A patch of helical surface that mixes acidic, basic and greasy side chains poses a double chemical problem: a binder must cover the hydrocarbon while leaving the nearby charges with partners or access to water. Here the patch belongs to a DUF1904 domain-containing protein from Eubacteriales, and the binder is a nanobody. Every structure and outcome below is computed, and none has been confirmed by experiment.

Target sequence: MPHIIFRGIDVADVKEIEKPMVQEISSIVNCPVDHFTVEWTPTLFISGGVENTGGYPFVTINWFKRSRDQQDDVAKVVTKIVLDLGYSDVCVYFNELDPTAYYENGVHY

Starting nanobody: QVQLQESGGGLVQAGGSLRLSCAVSGITSSIDADYWYRQAPGKQRELVAIIFSSGRTFYADSAKGRFTISRDNTKNTVYLQMDNLKPEDTAVYYCNAFAGSTNYWGQGTQVTVSS

Predicted complex (target, then binder):
Amino acid sequence: MPHIIFRGIDVADVKEIEKPMVQEISSIVNCPVDHFTVEWTPTLFISGGVENTGGYPFVTINWFKRSRDQQDDVAKVVTKIVLDLGYSDVCVYFNELDPTAYYENGVHY
Amino acid sequence: QVQLQESGGGLVQAGGSLRLSCAVSGITSSIDADYWYRQAPGKQRELVAIIFSSGRTFYADSAKGRFTISRDNTKNTVYLQMDNLKPEDTAVYYCNAFAGSTNYWGQGTQVTVSS
């Protein structure tokens, strides 16, 4: 159920890295690969009043709590994969979901 | 100066074993993870195995159950033990260290598995 959202990166790049990234993260967090969603969000960055400037890869991972060790290793996986594509920067942010606020087909965890 | 030097490659018959080594020197940042990649002729480079600074490991499907990545921190050396080798494992194998948001690459070692 980890939900991974990419901004500030080309959709073609996300398509290329999606499968190997999920396989690596799945191994770290012991979550089946078919429980992951990977999303790309087109984003218009604004800097100095100018559109489409000042952006960089920003990756949000929404998940149920994991150990700090697992979180650190996942951040390293995502960071390396994005930098290997040729981006100069990447930020990874983890958003811990409250299970009692997460509903699947009308039933929360 | 950063140096990654691979060794242990060579020619081996199918079913055999090889142990690759990667001696790492000159990296001043904390190493986040060490990697083995391989590239067969006419194919894209592919990930084989990872060892994270936490000690966790990852193996690509083609390597699971046959290959073992390890690290000796006192020697600053990363190993890839390759067992039950197949002709499909023929490739140049590269070590890679990721530290301080920087990739450091070795020059590669040839592994050739004859049928």

Residues are numbered sequentially along each chain, with no antibody numbering scheme. The site spans two helical stretches of the target, Q23 to I28 and D69 to D84. The nanobody's CDR2 reaches both, while CDR1, CDR3 and framework residue Y37 meet the second. Each trial makes one substitution in the baseline, meaning the best design so far.

Trial 1 makes A33L in CDR1, which is predicted to strengthen the association relative to the starting design. Alanine has no steady contact, whereas leucine rests against the target's K76, V77 and K80. It probably fills vacant space beside the valine and the hydrocarbon stems of the lysines. The binder's S53 and the backbone of S54 also gain hydrogen bonds to target D73, and S54 meets D69. L33 joins the baseline.

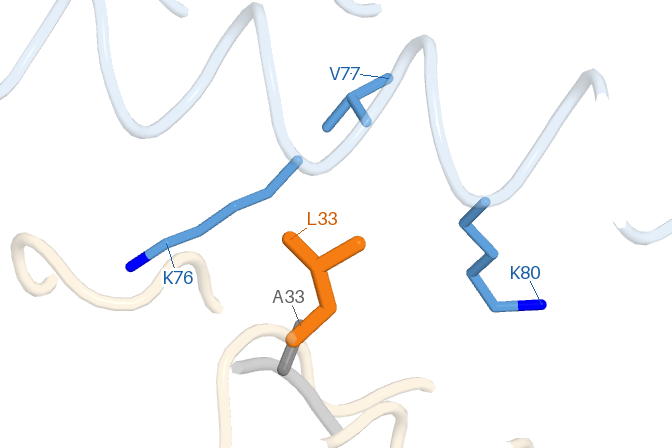
A33L beside target K76, V77 and K80, with the old side chain gray, the new one orange and target residues blue. In every panel, a dashed line is a polar contact in that particular model; a bond that most other predictions lack is treated as absent in the text.

Trial 2 makes F98W in CDR3, and the modelled interface binds far worse. The phenylalanine lies against target T79, K80 and L83. With tryptophan, no reliable pose emerges, so excess bulk is only a guess at the cause. F98 stays.

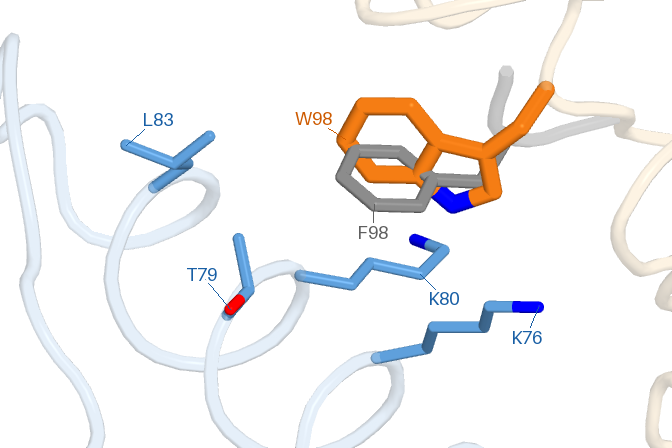
F98W, overlaid on the baseline pose, with target K76, T79, K80 and L83.

In trial 3, the CDR2 substitution F58Y is roughly neutral for predicted affinity. Phenylalanine touches target Q23 and E24; tyrosine instead lies on S27 and I28 and hydrogen bonds to D73. The binder's Y35, Y37 and L47 pick up E24, but D32 loses its salt bridge to target K76 and L33 leaves V77. Gains and losses seem to cancel, and the baseline keeps F58.

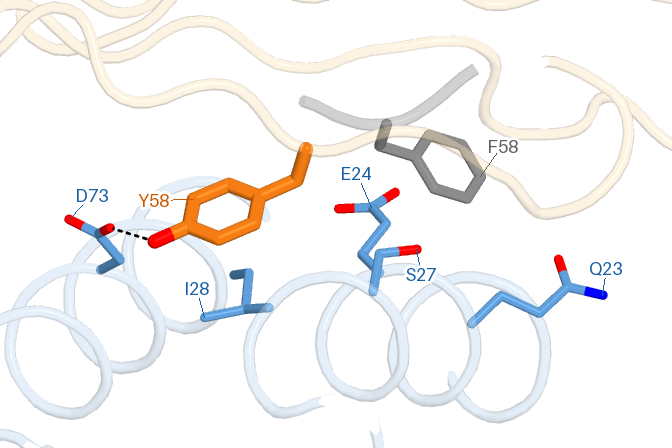
F58Y with target Q23, E24, S27, I28 and D73.

With F52L in CDR2, trial 4, the binder is expected to grip the target far less well. The aromatic ring spans target I28, D73 and V77, but leucine reaches only D73, and the contacts that S53 and S54 gained in trial 1 disappear. Leucine apparently gives up hydrophobic contact while offering the aspartate no polar partner. It is set aside.

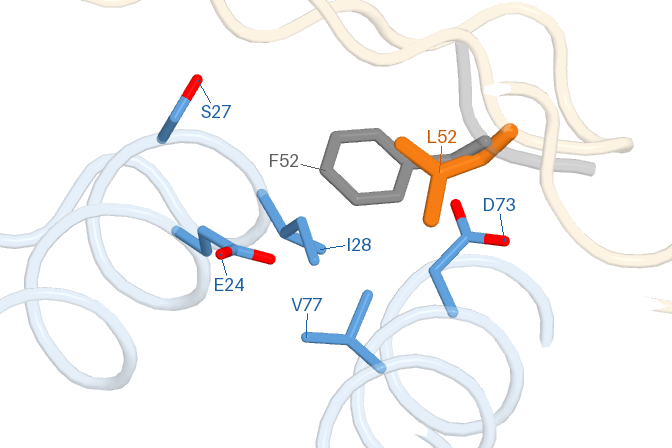
F52L with target E24, S27, I28, D73 and V77.

Trial 5 tests F52K, which in the prediction performs far worse than the baseline. Lysine could in principle pair with target D73, but the variant cannot be placed with confidence. A long, charged chain may be ill suited to the space beside I28 and V77. The baseline is unchanged.

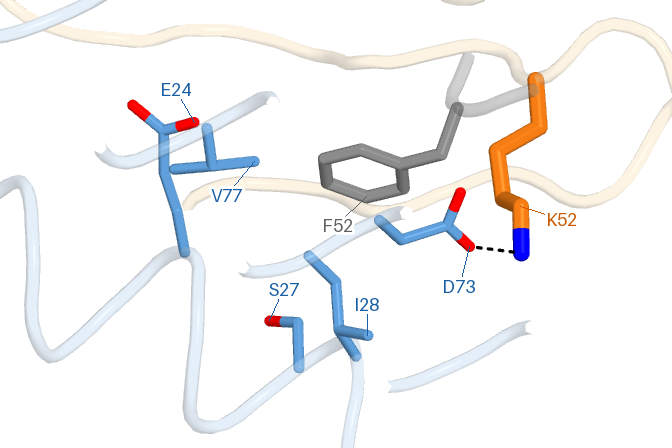
F52K with target E24, S27, I28, D73 and V77.

Relative to the baseline, F58H in trial 6 weakens the computed association. Histidine moves from target Q23 and E24 to S27 and I28, hydrogen bonding to the S27 backbone. Although the binder's Y35 and L47 gain E24 and Y37 bonds to K80, I50 loses E24 and D32 loses K76. Tyrosine shifts similarly at no net cost, so the smaller, more polar ring may simply compensate less well. F58 remains.

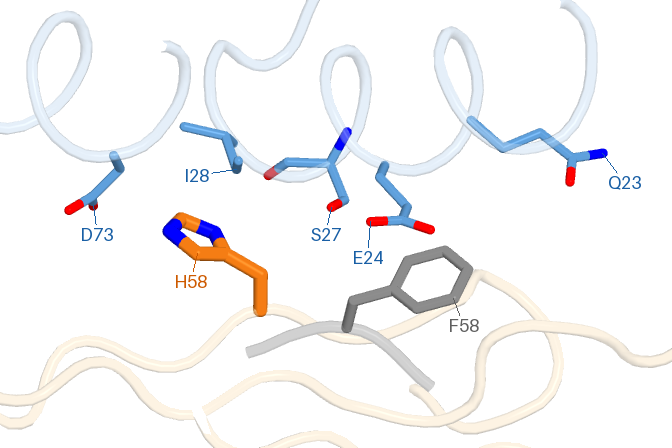
F58H with target Q23, E24, S27, I28 and D73.

For F98H, trial 7, the interface is predicted to bind much worse. Histidine keeps a flat ring, yet yields no dependable pose to replace the packing on target T79, K80 and L83. Aromaticity alone appears insufficient, and the substitution is dropped.

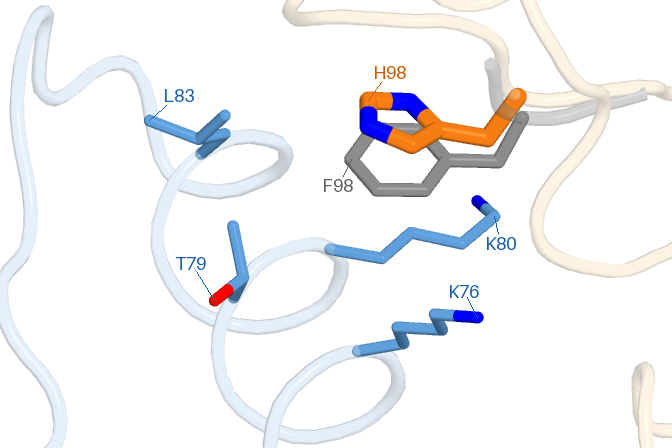
F98H, overlaid on the baseline pose, with target K76, T79, K80 and L83.

In trial 8, L33M reduces predicted affinity. Methionine touches the same target K76, V77 and K80, and the binder's Y37 gains a hydrogen bond to K80, but S53 and S54 give up their gains from trial 1. A flexible, unbranched chain may seat the loops less firmly than leucine, which is retained.

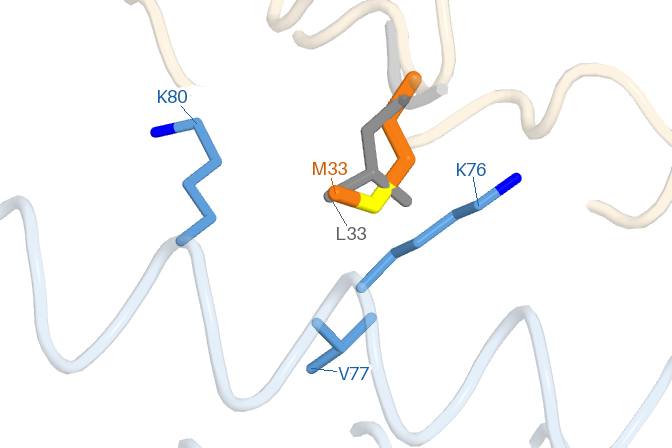
L33M with target K76, V77 and K80.

With L33F, trial 9, the modelled grip is far poorer. No trustworthy pose is found for the variant. Taken with alanine and methionine, this suggests that the space against target K76, V77 and K80 suits a medium-sized, branched side chain and cannot easily take a rigid ring. L33 stays.

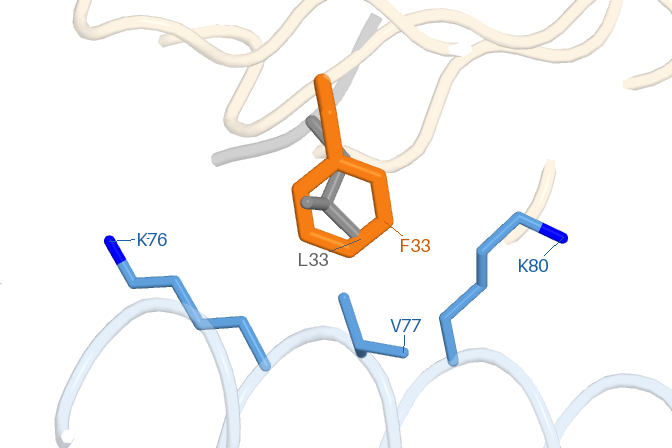
L33F with target K76, V77 and K80.

Trial 10 makes Y35Q in CDR1, and the variant is computed to perform worse than the baseline. Like tyrosine, glutamine lies against target K80, and it adds a hydrogen bond there. However, the binder's L33 loses V77, S53 loses D73 and S54 loses D69. The ring may support neighboring contacts that outweigh the new bond, and Y35 is kept.

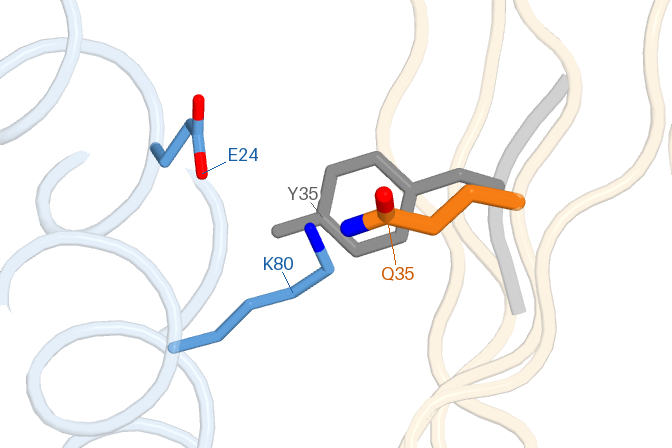
Y35Q with target E24 and K80.

In trial 11, F98Q greatly weakens the predicted association. A flexible amide replaces the ring that covers target T79, K80 and L83, and the pose becomes uncertain. Glutamine is plausibly too polar for this surface, and the baseline stands.

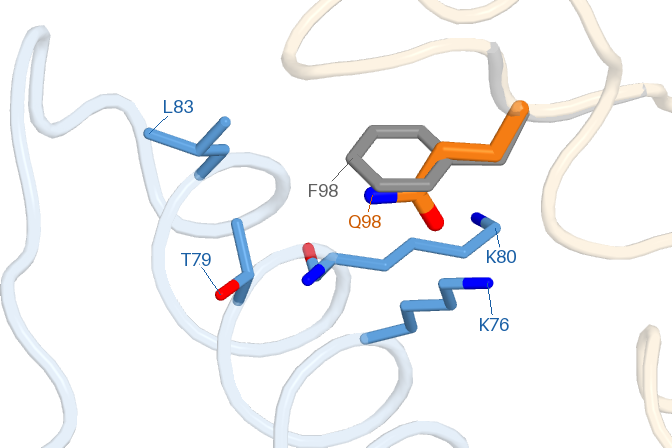
F98Q, overlaid on the baseline pose, with target K76, T79, K80 and L83.

For F98V, trial 12, the computed interface binds far worse. Valine is hydrophobic but short, and may not reach across target T79, K80 and L83, though without a credible pose this cannot be checked. F98 is retained.

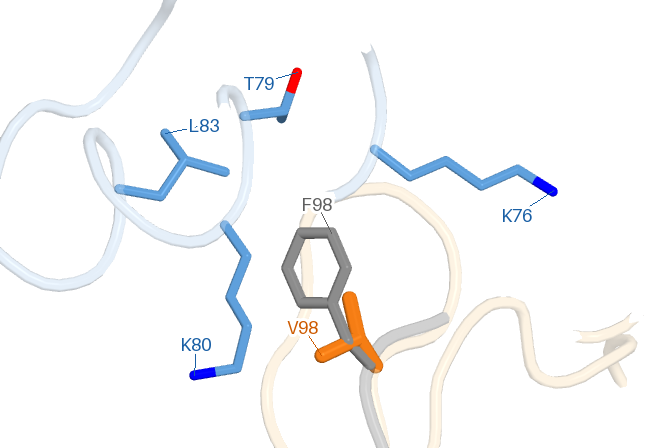
F98V with target K76, T79, K80 and L83.

The CDR3 substitution N103D, trial 13, sharply reduces predicted affinity. Asparagine hydrogen bonds to both K80 and D84 of the target. Aspartate forms a salt bridge with K80 but puts a negative charge close to D84, and that repulsion probably outweighs the attraction. A neutral amide, both donor and acceptor, can serve either charge, and N103 stays.

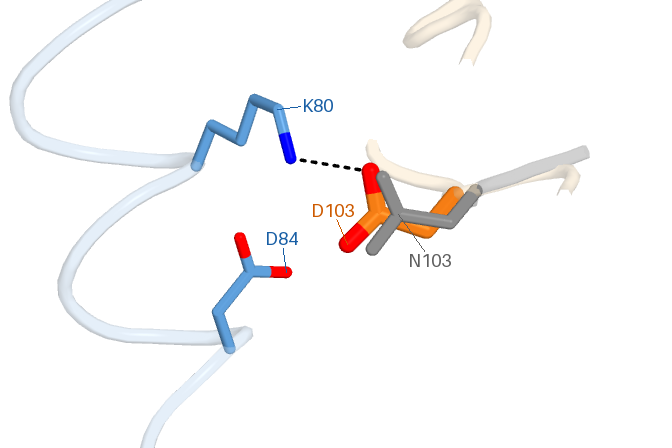
N103D with target K80 and D84.

With S54F in CDR2, trial 14, the binder is predicted to grip less well. Serine touches target D69 and hydrogen bonds to D73 through both side chain and backbone; phenylalanine merely leans on the two acids. The binder's S53 gains a backbone bond to D73, but R56 loses its salt bridge to D69. This acidic corner seems to prefer a small polar group, so S54 remains.

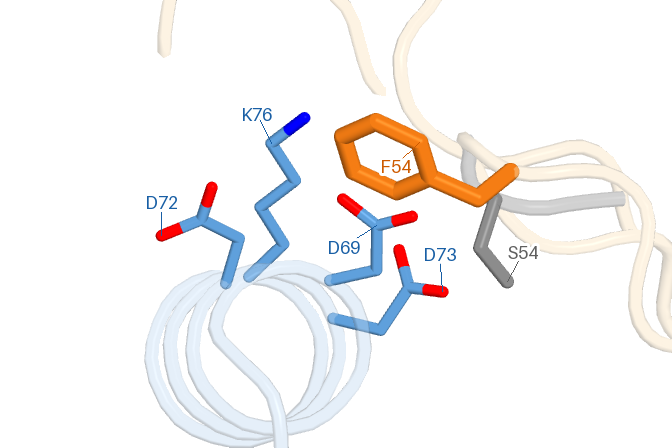
S54F with target D69, D72, D73 and K76.

Trial 15 tests F98L, which is expected to perform far below the baseline. Even this fairly large aliphatic side chain gives no convincing pose, hinting that target T79, K80 and L83 call for phenylalanine's flat shape as well as its hydrophobicity. The baseline is unchanged.

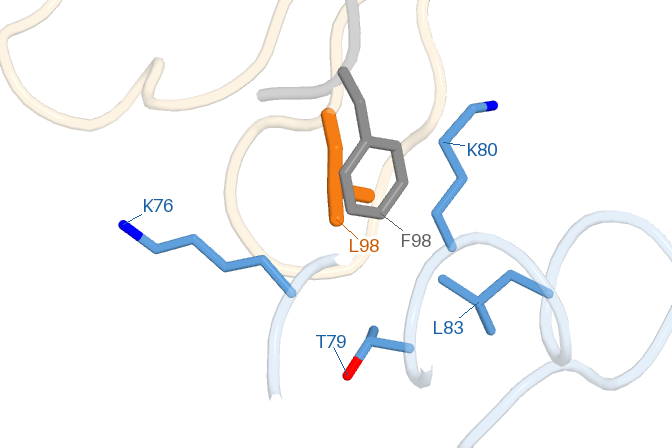
F98L with target K76, T79, K80 and L83.

In trial 16, F52T strengthens the predicted association. Threonine gives up phenylalanine's contact with target V77 but still packs against I28 and D73, and it hydrogen bonds to D73. The binder's S53 and the S54 backbone lose their bonds to that aspartate, while Y37 bonds to K80, L47 meets E24 and the T57 backbone bonds to S27. Unlike leucine, threonine keeps I28 and supplies a hydroxyl for the acid, which may explain their different outcomes. T52 joins L33 in the baseline.

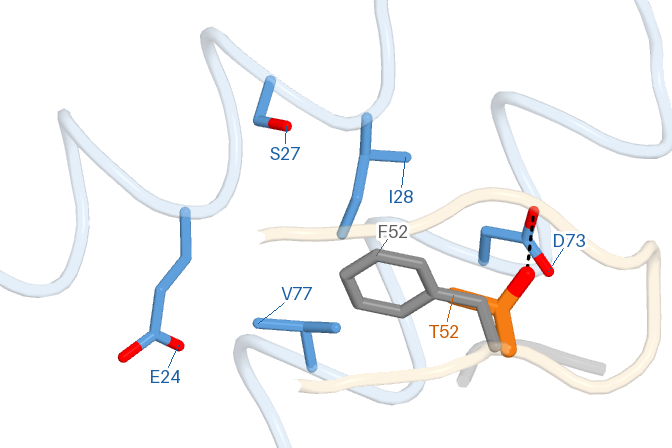
F52T with target E24, S27, I28, D73 and V77.

Trial 17 makes F98W on this new baseline, and the modelled interface binds far worse. Phenylalanine now rests on target K80 and L83, while tryptophan again leaves the pose unresolved. The change at position 52 does not appear to make room for the larger ring, and F98 stays.

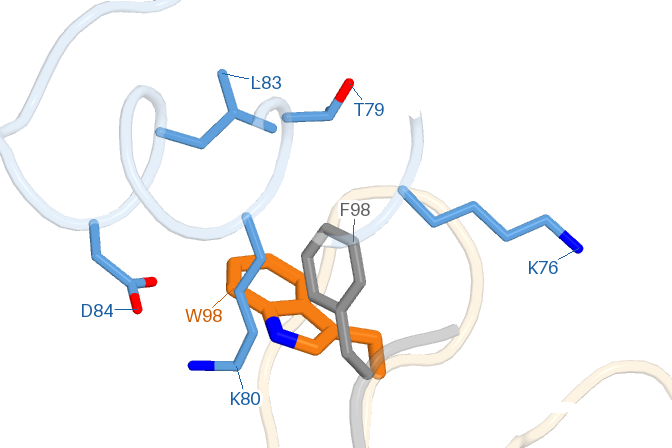
F98W, overlaid on the baseline pose, with target K76, T79, K80, L83 and D84.

The best design overall carries A33L and F52T. It is predicted to bind far better than the starting nanobody, with a confidently modelled interface.

Final nanobody: QVQLQESGGGLVQAGGSLRLSCAVSGITSSIDLDYWYRQAPGKQRELVAIITSSGRTFYADSAKGRFTISRDNTKNTVYLQMDNLKPEDTAVYYCNAFAGSTNYWGQGTQVTVSS

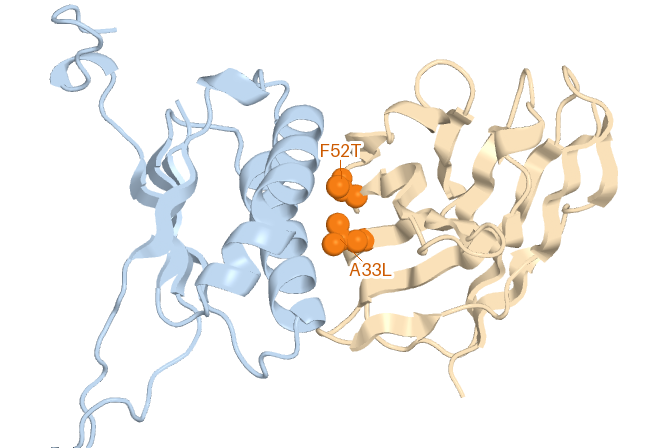
The whole final complex, with the target pale blue, the binder pale orange and the side chains that differ from the start as orange spheres.

Against this target, the predictions favor close-fitting hydrophobic groups around its K76, V77, K80 and L83: leucine at binder position 33, tyrosine at 35 and, most strictly, phenylalanine at 98, where every replacement tried loses a reliable pose. Near the target's Q23 to I28, position 58 takes phenylalanine or tyrosine about equally well.

The target's acidic D69 and D73 are best met by small hydroxyl side chains at binder positions 52 and 54, with T52 also touching I28. Salt bridges from binder R56 to those acids and from D32 to target K76 complete the modelled interface, though neither position is varied. Between target K80 and D84, the predictions favor neutral N103. They argue against a negative charge beside D84, a phenyl ring at 33 or 54, leucine or lysine at 52, and trading the rings at 35 and 58 for smaller polar groups just to gain a hydrogen bond.